# Antibody Fv mutations and their predicted effects on target binding

The target was the protein annotated as RNA signal recognition particle 4.5S RNA.

Target sequence: MSYIDGFVIAVPTANKQKFIEHARHFDSLFIELGATRVIEAWGDDVPDGKVTDFSRAVQATAEETVAFSWVEWPDKATRHAGMKKMMEDPRMDPSTPGNPPMPFDGKRMIFGGFEPVVEVTA

Starting Fv, numbered sequentially along each chain: VH: QVQLQQWGAGLLKPSETLSLTCAVYGGSIRNLFWSWIRQPPGKGLEWIGEIDEYGNANYNPSLKSRVTMSVDTSKNQFSLKVSSVTAADTAVYFCAREGLFLEVLDVWGKGTTVTVSS VL: QSVLTQPPSASGTPGQRVSISCSGSSSNIGSQYVWWYQQLPGTAPKLLIFQGEIRPSGVPDRFSGSKSGTSASLAISGLRSEDEADYYCAAHDSILLIIVFGTGTKVTVL

Folding the sequences together gives this model.
Amino acid sequence: MSYIDGFVIAVPTANKQKFIEHARHFDSLFIELGATRVIEAWGDDVPDGKVTDFSRAVQATAEETVAFSWVEWPDKATRHAGMKKMMEDPRMDPSTPGNPPMPFDGKRMIFGGFEPVVEVTA
Amino acid sequence: QVQLQQWGAGLLKPSETLSLTCAVYGGSIRNLFWSWIRQPPGKGLEWIGEIDEYGNANYNPSLKSRVTMSVDTSKNQFSLKVSSVTAADTAVYFCAREGLFLEVLDVWGKGTTVTVSS
Amino acid sequence: QSVLTQPPSASGTPGQRVSISCSGSSSNIGSQYVWWYQQLPGTAPKLLIFQGEIRPSGVPDRFSGSKSGTSASLAISGLRSEDEADYYCAAHDSILLIIVFGTGTKVTVL
């Protein structure tokens, strides 16, 4: 049974290239830690909602674009082992000298772990 | 690895202002929250507040009227001030880092003992 | 409410299992990750458990954490004399926007 970590991120639209470079650096590390797939999706056709929407979820401004991202793990146990290694790996630490600077406000990023409850394939 | 060194005056008189500084080594102060925590003698841990690199702070409501935190990104440092101290402010004061993805106080300073005399 | 409730003390003999409870509310333990700290006398707290059940490297596997509803628990199996310390749970509070600590539990090894 796979497991998913999901992310919603408000990224300054001018920082799209920096976001892609940052993502390439860190997403390969998730694979090394046992993830099977990482997707970073840049907001393209994201409507405003009547009650809520992606932009409000992360307090995105008019100058920001919402990214929708996720990490796929083979199971929850592998995800837990990856989180332990991530805590201790300086390559994953945003404060480590030489790591690419974060091109978005990390404090407005939301994330969590999700157990797939329905999976339908073509 | 990130290390925290902290300093400040350890002996104060009532009504004085406590002032402590924490320097970050082996990493950048940016992109994270940085906290102060205190522990009175023989008692538990009390979170005082946190601050980010932009100066956005959250304070414990019980102390909010007397607490000010600041950040100096050019020196990679953050600071705590507690005004109008009394004997109740006698404690060991710790600085700590809040990890971004783990949202836990994962790196701690060694502590500074502050005594408020009569 | 700005504190998580723990028993003030717990004790055991070497080799025994000791459990420490941590009671909170829906705005903290009920909806947030729980951390545990070990504090030896005269030292800063040391992270023992994060995200409720994950141990950093260097923490023996005899330490384990769990959570159910608005309560969390730390268990120490195979109790050793070096485990004599104070233990604190902690969590964010989503309503107060603060970090709350437990009241602390002194573990004594008899």
């Amino acid at each position: 049974m796979s497991y998913i970590d999901g992310f919603v991120i408000a990224v300054p639209t001018a920082n799209k290239q920096k976001f892609i470079e940052h993502a390439r650096h860190f997403d390969s590390l998730f694979i090394e830690l046992g993830a099977t797939r990482v997707i970073e999706a840049w907001g393209d056709d994201v409507p405003d909602g009547k009650v809520t929407d992606f932009s409000r979820a992360v307090q995105a401004t008019a100058e920001e674009t919402v990214a929708f991202s996720w990490v796929e793990w083979p199971d929850k146990a592998t995800r837990h082992a990856g989180m332990k290694k991530m805590m201790e790996d300086p390559r994953m630490d945003p404060s480590t000298p030489g790591n690419p600077p974060m091109p978005f406000d990390g404090k407005r990023m939301i994330f969590g772990g999700f157990e797939p409850v329905v999976e339908v394939t073509a | 690895q990130v290390q925290l060194q902290q300093w400040g005056a350890g002996l104060l008189k009532p009504s004085e202002t406590l002032s402590l500084t924490c320097a970050v080594y082996g990493g950048s102060i940016r992109n994270l929250f940085w906290s102060w925590i205190r522990q009175p003698p023989g008692k538990g841990l009390e979170w005082i507040g946190e601050i980010d690199e932009y100066g956005n702070a959250n304070y414990n409501p019980s102390l909010k009227s007397r607490v000010t935190m600041s950040v100096d990104t050019s020196k990679n440092q953050f600071s705590l001030k507690v005004s109008s101290v009394t004997a109740a402010d006698t404690a060991v004061y710790f600085c700590a880092r809040e990890g971004l993805f783990l949202e836990v106080l994962d790196v701690w300073g060694k502590g500074t003992t502050v005594t408020v005399s009569s | 409410q700005s504190v998580l409730t723990q028993p003030p003390s717990a004790s055991g003999t070497p080799g025994q299992r000791v459990s420490i409870s941590c009671s909170g509310s829906s705005s903290n333990i009920g909806s947030q990750y729980v951390w545990w700290y070990q504090q030896l006398p005269g030292t800063a707290p040391k992270l023992l458990i994060f995200q409720g059940e994950i141990r950093p490297s260097g923490v023996p596997d005899r330490f384990s954490g769990s959570k159910s509803g608005t309560s969390a628990s730390l268990a120490i199996s195979g109790l050793r004399s070096e485990d004599e310390a104070d233990y604190y749970c902690a969590a964010h509070d989503s309503i107060l926007l603060i970090i709350v600590f437990g009241t602390g539990t002194k573990v004594t090894v008899l």

All structures and effects on binding described here came from computational prediction, not from laboratory measurement.

## Light Phe50Met

The predicted outcome of light Phe50Met was a loss of binding relative to the starting design. This framework phenylalanine had rested against target Met87, whereas the mutant could not be placed reliably on the target. A flexible methionine may have been a poor substitute for the rigid ring, and Phe50 was retained.

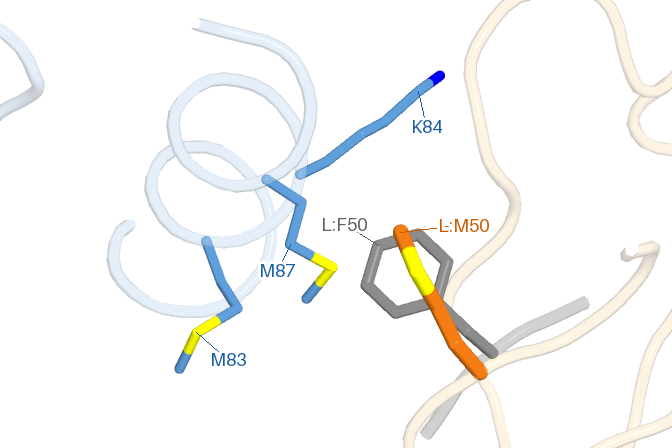
Light Phe50Met is shown with the old side chain in gray, the new one in orange, and target Met83, Lys84 and Met87 in blue. The close-ups each come from a single predicted structure, whose polar contacts are dashed; the description keeps to bonds found in a majority of the models.

## Heavy Tyr54Ser + Phe101Ile

The heavy Tyr54Ser + Phe101Ile candidate looked equivalent to the starting design in the prediction and was not kept. In CDR-H2, Tyr54 had only grazed target Lys107, and serine made no stable contact. In CDR-H3, Phe101 had packed against target Phe7 and Met109, while isoleucine merely brushed Met109 and Phe111. Neither ring appeared essential, despite the reduced packing.

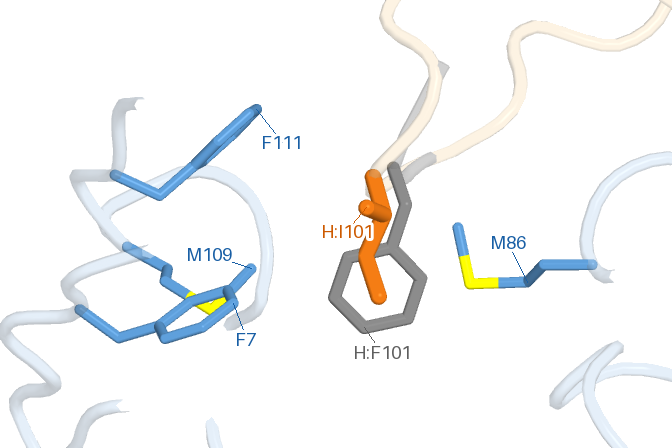
Heavy Phe101Ile is shown with target Phe7, Met86, Met109 and Phe111.

## Heavy Ser28Arg + Leu32Lys

Heavy Ser28Arg + Leu32Lys was evaluated and predicted to bind far more weakly than the starting design. In CDR-H1, Ser28 had shared a backbone hydrogen bond with target Ser95, and Leu32 had lightly touched target Pro94 and Ser95. The candidate had no dependable binding orientation and was discarded. Long, positively charged side chains may fit poorly against this loop, although neither mutation was tested alone.

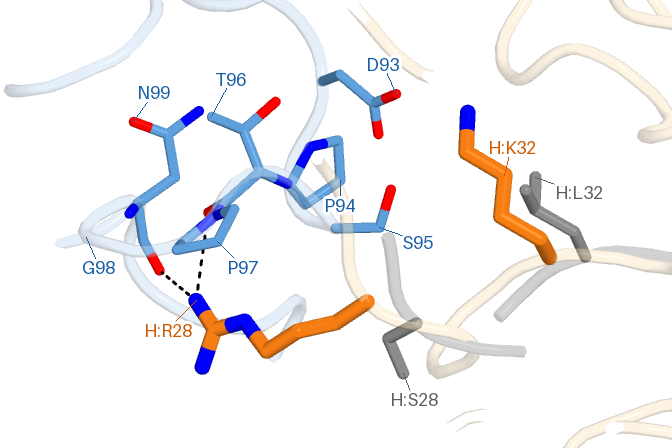
Heavy Ser28Arg + Leu32Lys is shown with the target segment from Asp93 to Asn99.

## Heavy Arg30Asn + Gly99Ala + Glu103Gln

When heavy Arg30Asn + Gly99Ala + Glu103Gln was introduced, the modelled complex was about as tight as before. Position 30 in CDR-H1 and position 99 in CDR-H3 lacked persistent target contacts before and after. At CDR-H3 position 103, a glancing contact with target Phe111 became packing once glutamine replaced glutamate. The combination brought no net benefit, so the starting design stood.

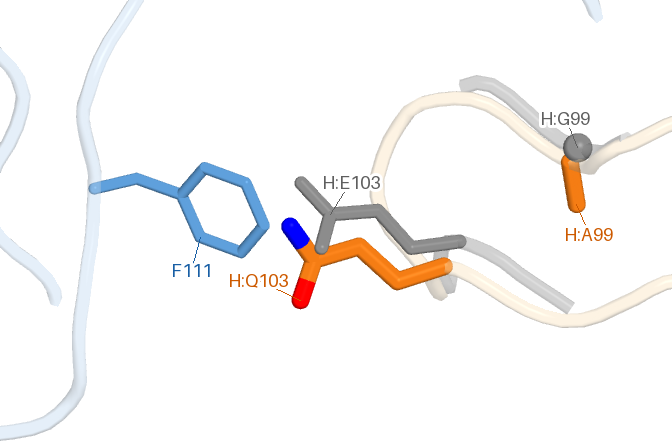
Heavy Gly99Ala + Glu103Gln is shown with target Phe111.

## Heavy Gly99Asn

In brief, heavy Gly99Asn was predicted to be far better, and it became the best design so far. Neither glycine nor asparagine at this CDR-H3 position engaged the target steadily. Elsewhere, light Phe50 gained packing against target Met83, and heavy Asp52 lost its packing against target Lys107. Direct contacts did not explain so large a gain; asparagine may have altered the loop conformation and thus how the Fv was seated.

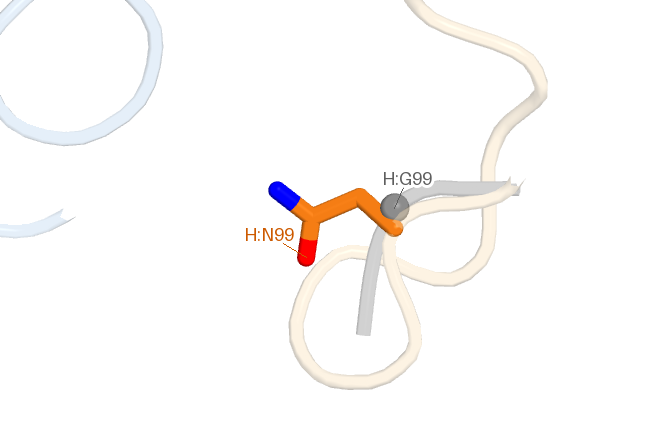
Heavy Gly99Asn is shown with no target residue close enough to be drawn.

## Light Leu96Ala

After light Leu96Ala, the binder was expected to roughly match the best design so far in affinity. This CDR-L3 position had no lasting contact with the target as either leucine or alanine, so shortening the side chain presumably removed little that the interface used. The mutation was not carried forward.

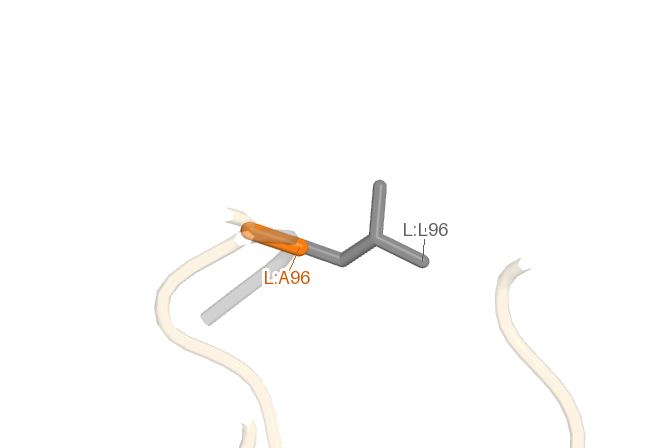
Light Leu96Ala is shown with no target residue in drawing range.

## Light Ile54Leu

The computed outcome of light Ile54Leu was a loss of binding, and isoleucine was kept. In CDR-L2, Ile54 had lain against His80, Met83 and Lys84 of a target helix. Leucine preserved the His80 and Met83 contacts but lost Lys84, and light Arg55 now sat close to that like-charged lysine. Heavy Asn31 gained packing against target Met102. Moving the side-chain branch probably worsened the fit to the helix, with charge repulsion a possible added cost.

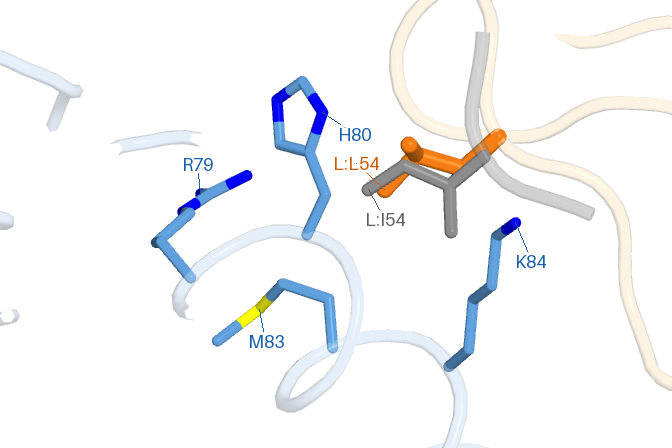
Light Ile54Leu is shown with target Arg79, His80, Met83 and Lys84.

## Heavy Phe33Gln + light Phe50Tyr

The heavy Phe33Gln + light Phe50Tyr candidate looked like a large step backward in the prediction and was dropped. Heavy Phe33 in CDR-H1 had contacted target Lys107, and light Phe50 had covered target Met83 and Met87. No trustworthy arrangement of the mutant complex emerged. The tyrosine hydroxyl may have been unfavorable beside the nonpolar methionines, but the heavy-chain mutation could also have been responsible.

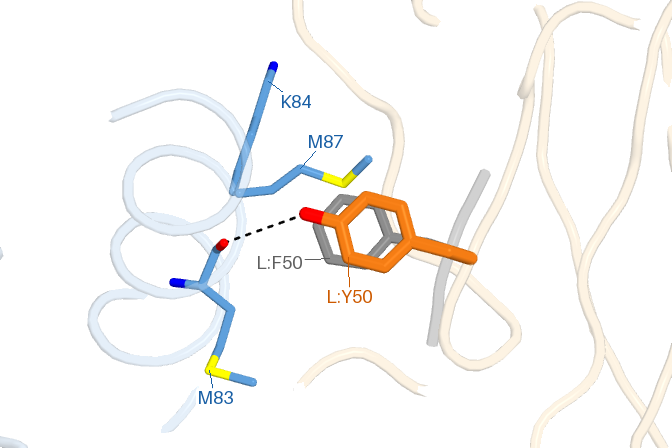
Light Phe50Tyr is shown with target Met83, Lys84 and Met87.

## Heavy Gly26Lys

On evaluation, heavy Gly26Lys was predicted to bind about as strongly as the best design so far. The CDR-H1 glycine had skimmed target Pro97, while lysine found no steady partner and probably faced solvent. Heavy Asn31 gained a hydrogen bond to the backbone of target Pro94, without evident benefit, and the mutation was not adopted.

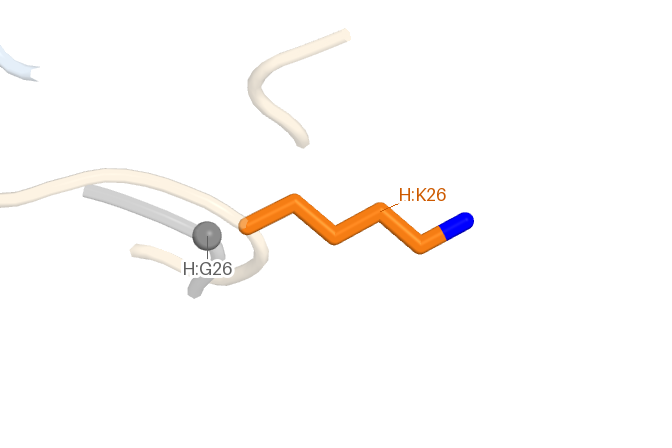
Heavy Gly26Lys is shown with no target residue near enough to include.

## Heavy Ser28Thr + Phe33Leu

When heavy Ser28Thr + Phe33Leu was introduced, the modelled complex was tighter, and both CDR-H1 mutations were carried forward. Thr28 preserved the backbone hydrogen bond with target Ser95 and added packing against that residue. Leu33 lay against target Lys107, as phenylalanine had. Threonine's extra methyl group may have improved the fit while leucine maintained a nonpolar contact, but their contributions were not separated.

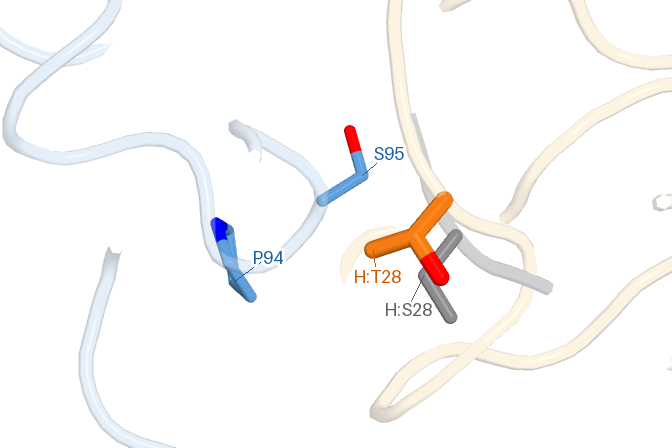
Heavy Ser28Thr is shown with target Pro94 and Ser95.

## Heavy Phe101Met

In a word, the predicted effect of heavy Phe101Met was neutral. In the best design so far, this CDR-H3 ring met a hydrophobic patch formed by target Phe7, Phe30, Met83, Met86 and Phe111. Methionine retained only the Met86 contact. The contacts did not explain this tolerance, although a sizeable nonpolar side chain may have sufficed, as the earlier isoleucine also suggested. Phe101 stayed.

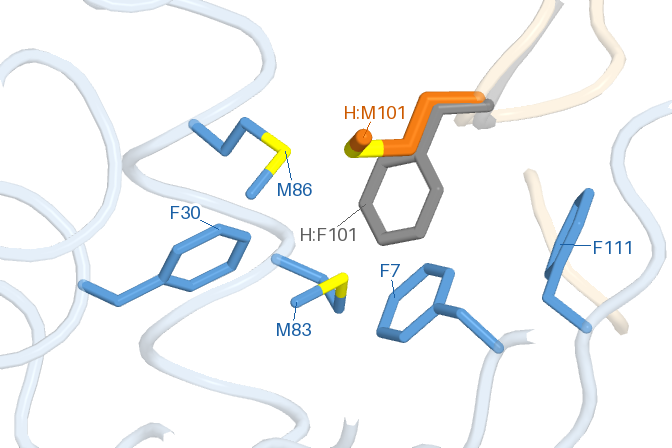
Heavy Phe101Met is shown with target Phe7, Phe30, Met83, Met86 and Phe111.

## Light Ile54Tyr

After light Ile54Tyr, the binder showed a large loss in predicted affinity relative to the best design so far. Tyrosine kept the packing against target His80 and Met83 and formed a hydrogen bond to Arg79, but lost Lys84. Light Gln51 also lost its hydrogen bond to target Arg79, and light Glu53 lost both its hydrogen bond and its packing with target His80. The bulky ring apparently disturbed its CDR-L2 neighbors, and it was rejected.

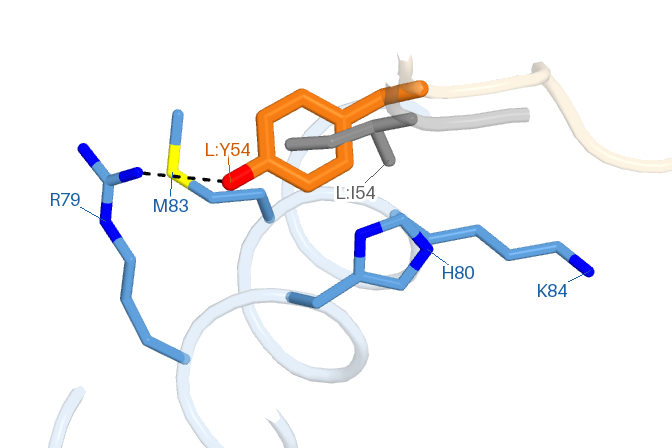
Light Ile54Tyr is shown with target Arg79, His80, Met83 and Lys84.

## Heavy Asn56Ser + heavy Glu103Gln + light Gly52Asn

The predicted outcome of heavy Asn56Ser + heavy Glu103Gln + light Gly52Asn was a gain in binding, and this candidate became the best design so far. Heavy position 56 in CDR-H2 still grazed target Lys107, heavy position 103 packed against target Phe111 before and after, and light position 52 in CDR-L2 remained without a stable contact. These unchanged contacts left the gain unexplained. No single mutation could be credited, and Glu103Gln had earlier been part of a neutral combination.

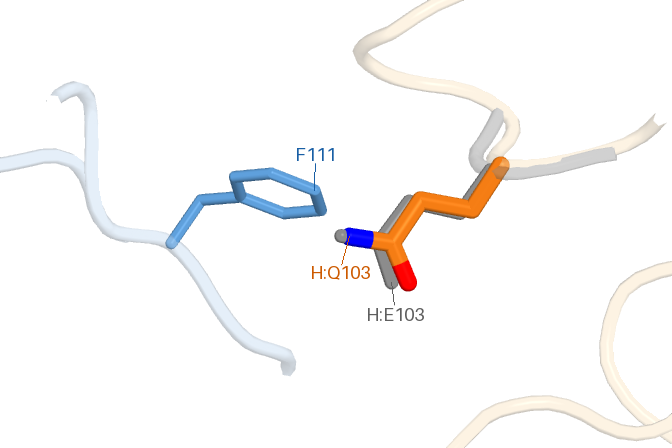
Heavy Glu103Gln is shown with target Phe111.

## Heavy Arg30Asn

The heavy Arg30Asn mutant looked much like the best design so far in predicted binding and was not retained. Arginine and asparagine both made only marginal contact with target Pro94 and Ser95, suggesting that neither length nor positive charge mattered much at this CDR-H1 position.

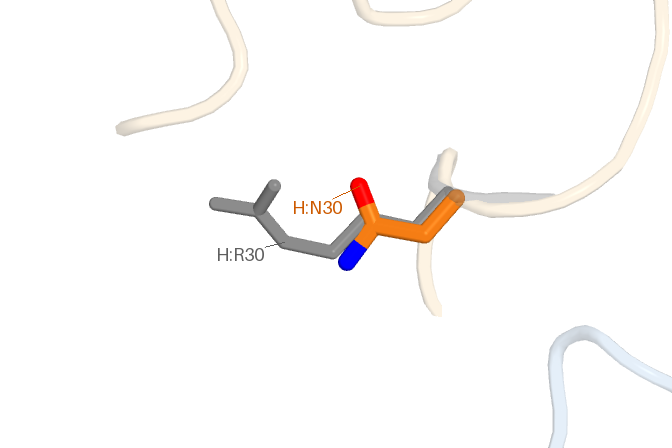
Heavy Arg30Asn is shown with no target residue close enough to be drawn.

## Heavy Leu100Val + Phe101Met

Heavy Leu100Val + Phe101Met was evaluated and computed to bind more weakly than the best design so far, so it was set aside. In CDR-H3, Leu100 had rested on target Gly106, whereas valine only brushed target Phe111. Phe101 had packed against target Phe7, Met83, Met86 and Phe111, whereas methionine scarcely reached Met109 and Phe111. Because Phe101Met alone had been neutral in an earlier background, the shorter valine, or its combination with methionine, was the likelier cause.

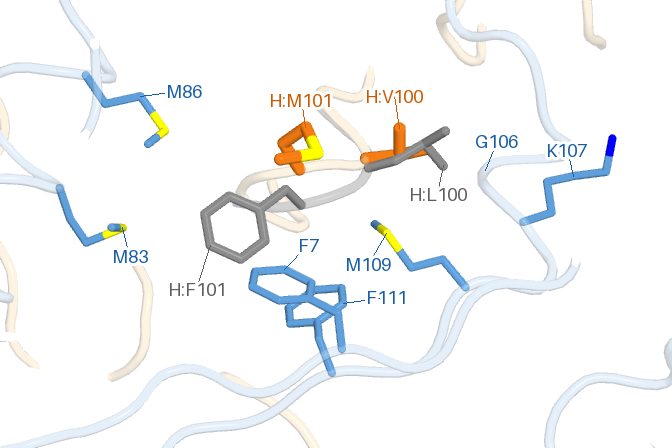
Heavy Leu100Val + Phe101Met is shown with target residues including Phe7, Met86, Gly106 and Phe111.

## Heavy Thr28Trp + Arg30Ser + Leu32His

When heavy Thr28Trp + Arg30Ser + Leu32His was introduced into CDR-H1, the modelled complex was weaker, and the mutations were not kept. Trp28 retained the backbone-to-backbone hydrogen bond with target Ser95 and the packing against Pro97. However, threonine's side-chain hydrogen bond to the Ser95 backbone gave way to one between the tryptophan backbone and Ser95. Position 30 remained peripheral, and His32 packed against target Pro94 and Ser95 as leucine had. Losing the threonine hydroxyl may have mattered, but these similar contacts identified no clear cause.

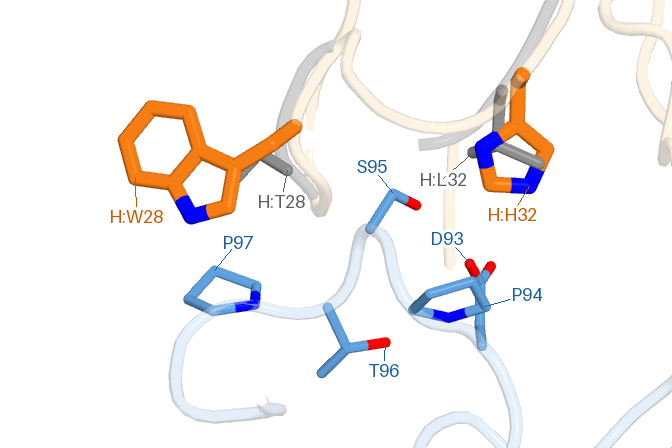
Heavy Thr28Trp + Leu32His is shown with the target segment from Asp93 to Pro97.

## Light Arg55Leu

In short, light Arg55Leu was predicted to be neutral, and it was not adopted. Both side chains at this CDR-L2 position touched target Lys84 only lightly. Removing a positive charge near a lysine might relieve repulsion, but any such repulsion was apparently minor in this background.

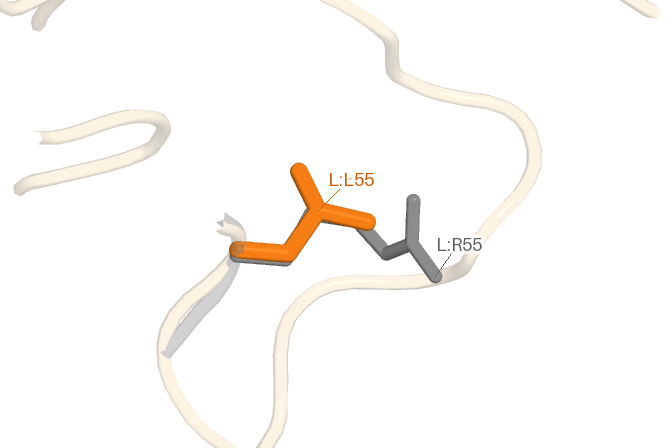
Light Arg55Leu is shown with no target residue in drawing range.

## The combined mutations and the target's preferences

The best design overall carried heavy Ser28Thr + Phe33Leu + Asn56Ser + Gly99Asn + Glu103Gln together with light Gly52Asn. It was predicted to bind far better than the starting design, and its interface was modelled with confidence.

Final sequence: VH: QVQLQQWGAGLLKPSETLSLTCAVYGGTIRNLLWSWIRQPPGKGLEWIGEIDEYGSANYNPSLKSRVTMSVDTSKNQFSLKVSSVTAADTAVYFCARENLFLQVLDVWGKGTTVTVSS VL: QSVLTQPPSASGTPGQRVSISCSGSSSNIGSQYVWWYQQLPGTAPKLLIFQNEIRPSGVPDRFSGSKSGTSASLAISGLRSEDEADYYCAAHDSILLIIVFGTGTKVTVL

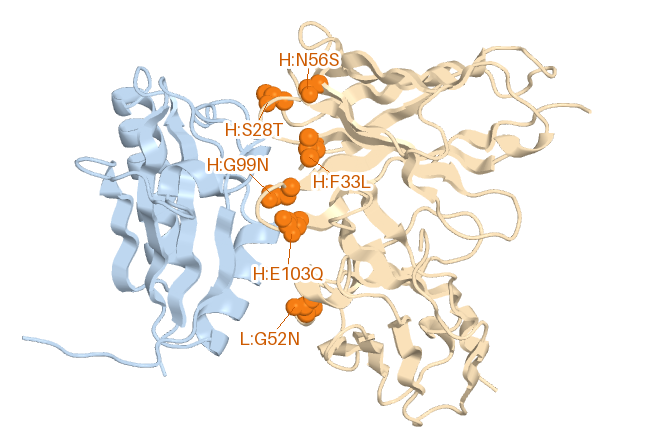
The whole final complex is shown with the target in pale blue, the binder in pale orange and side chains that differ from the start as orange spheres.

Along the target helix, the predictions favored closely fitted nonpolar side chains: light Phe50 against Met83 and Met87, light Ile54 against His80, Met83 and Lys84, and heavy Leu102 against Met87. Beside them, light Gln51, Glu53 and Ser57 supplied hydrogen bonds to target Arg79, His80 and Glu88, respectively.

At the target loop spanning Asp93 to Pro97, the favored design placed a small hydroxyl-bearing threonine at heavy 28 and a leucine at heavy 32. Heavy Arg97 formed a salt bridge with target Asp93, as did heavy Asp52 with target Lys107, although neither was varied. In CDR-H3, the predictions favored leucine at heavy 100 against target Gly106 and accepted several hydrophobic side chains at heavy 101. Asparagine at heavy 99 gave the only gain traceable to a single mutation, despite having no steady target contact.

The predictions disfavored methionine at light 50 and either leucine or tyrosine at light 54. With less certainty, because these mutations came in combinations, they also disfavored bulky or basic replacements at heavy 28 and 32, valine at heavy 100, and the pairing of heavy Gln33 with light Tyr50.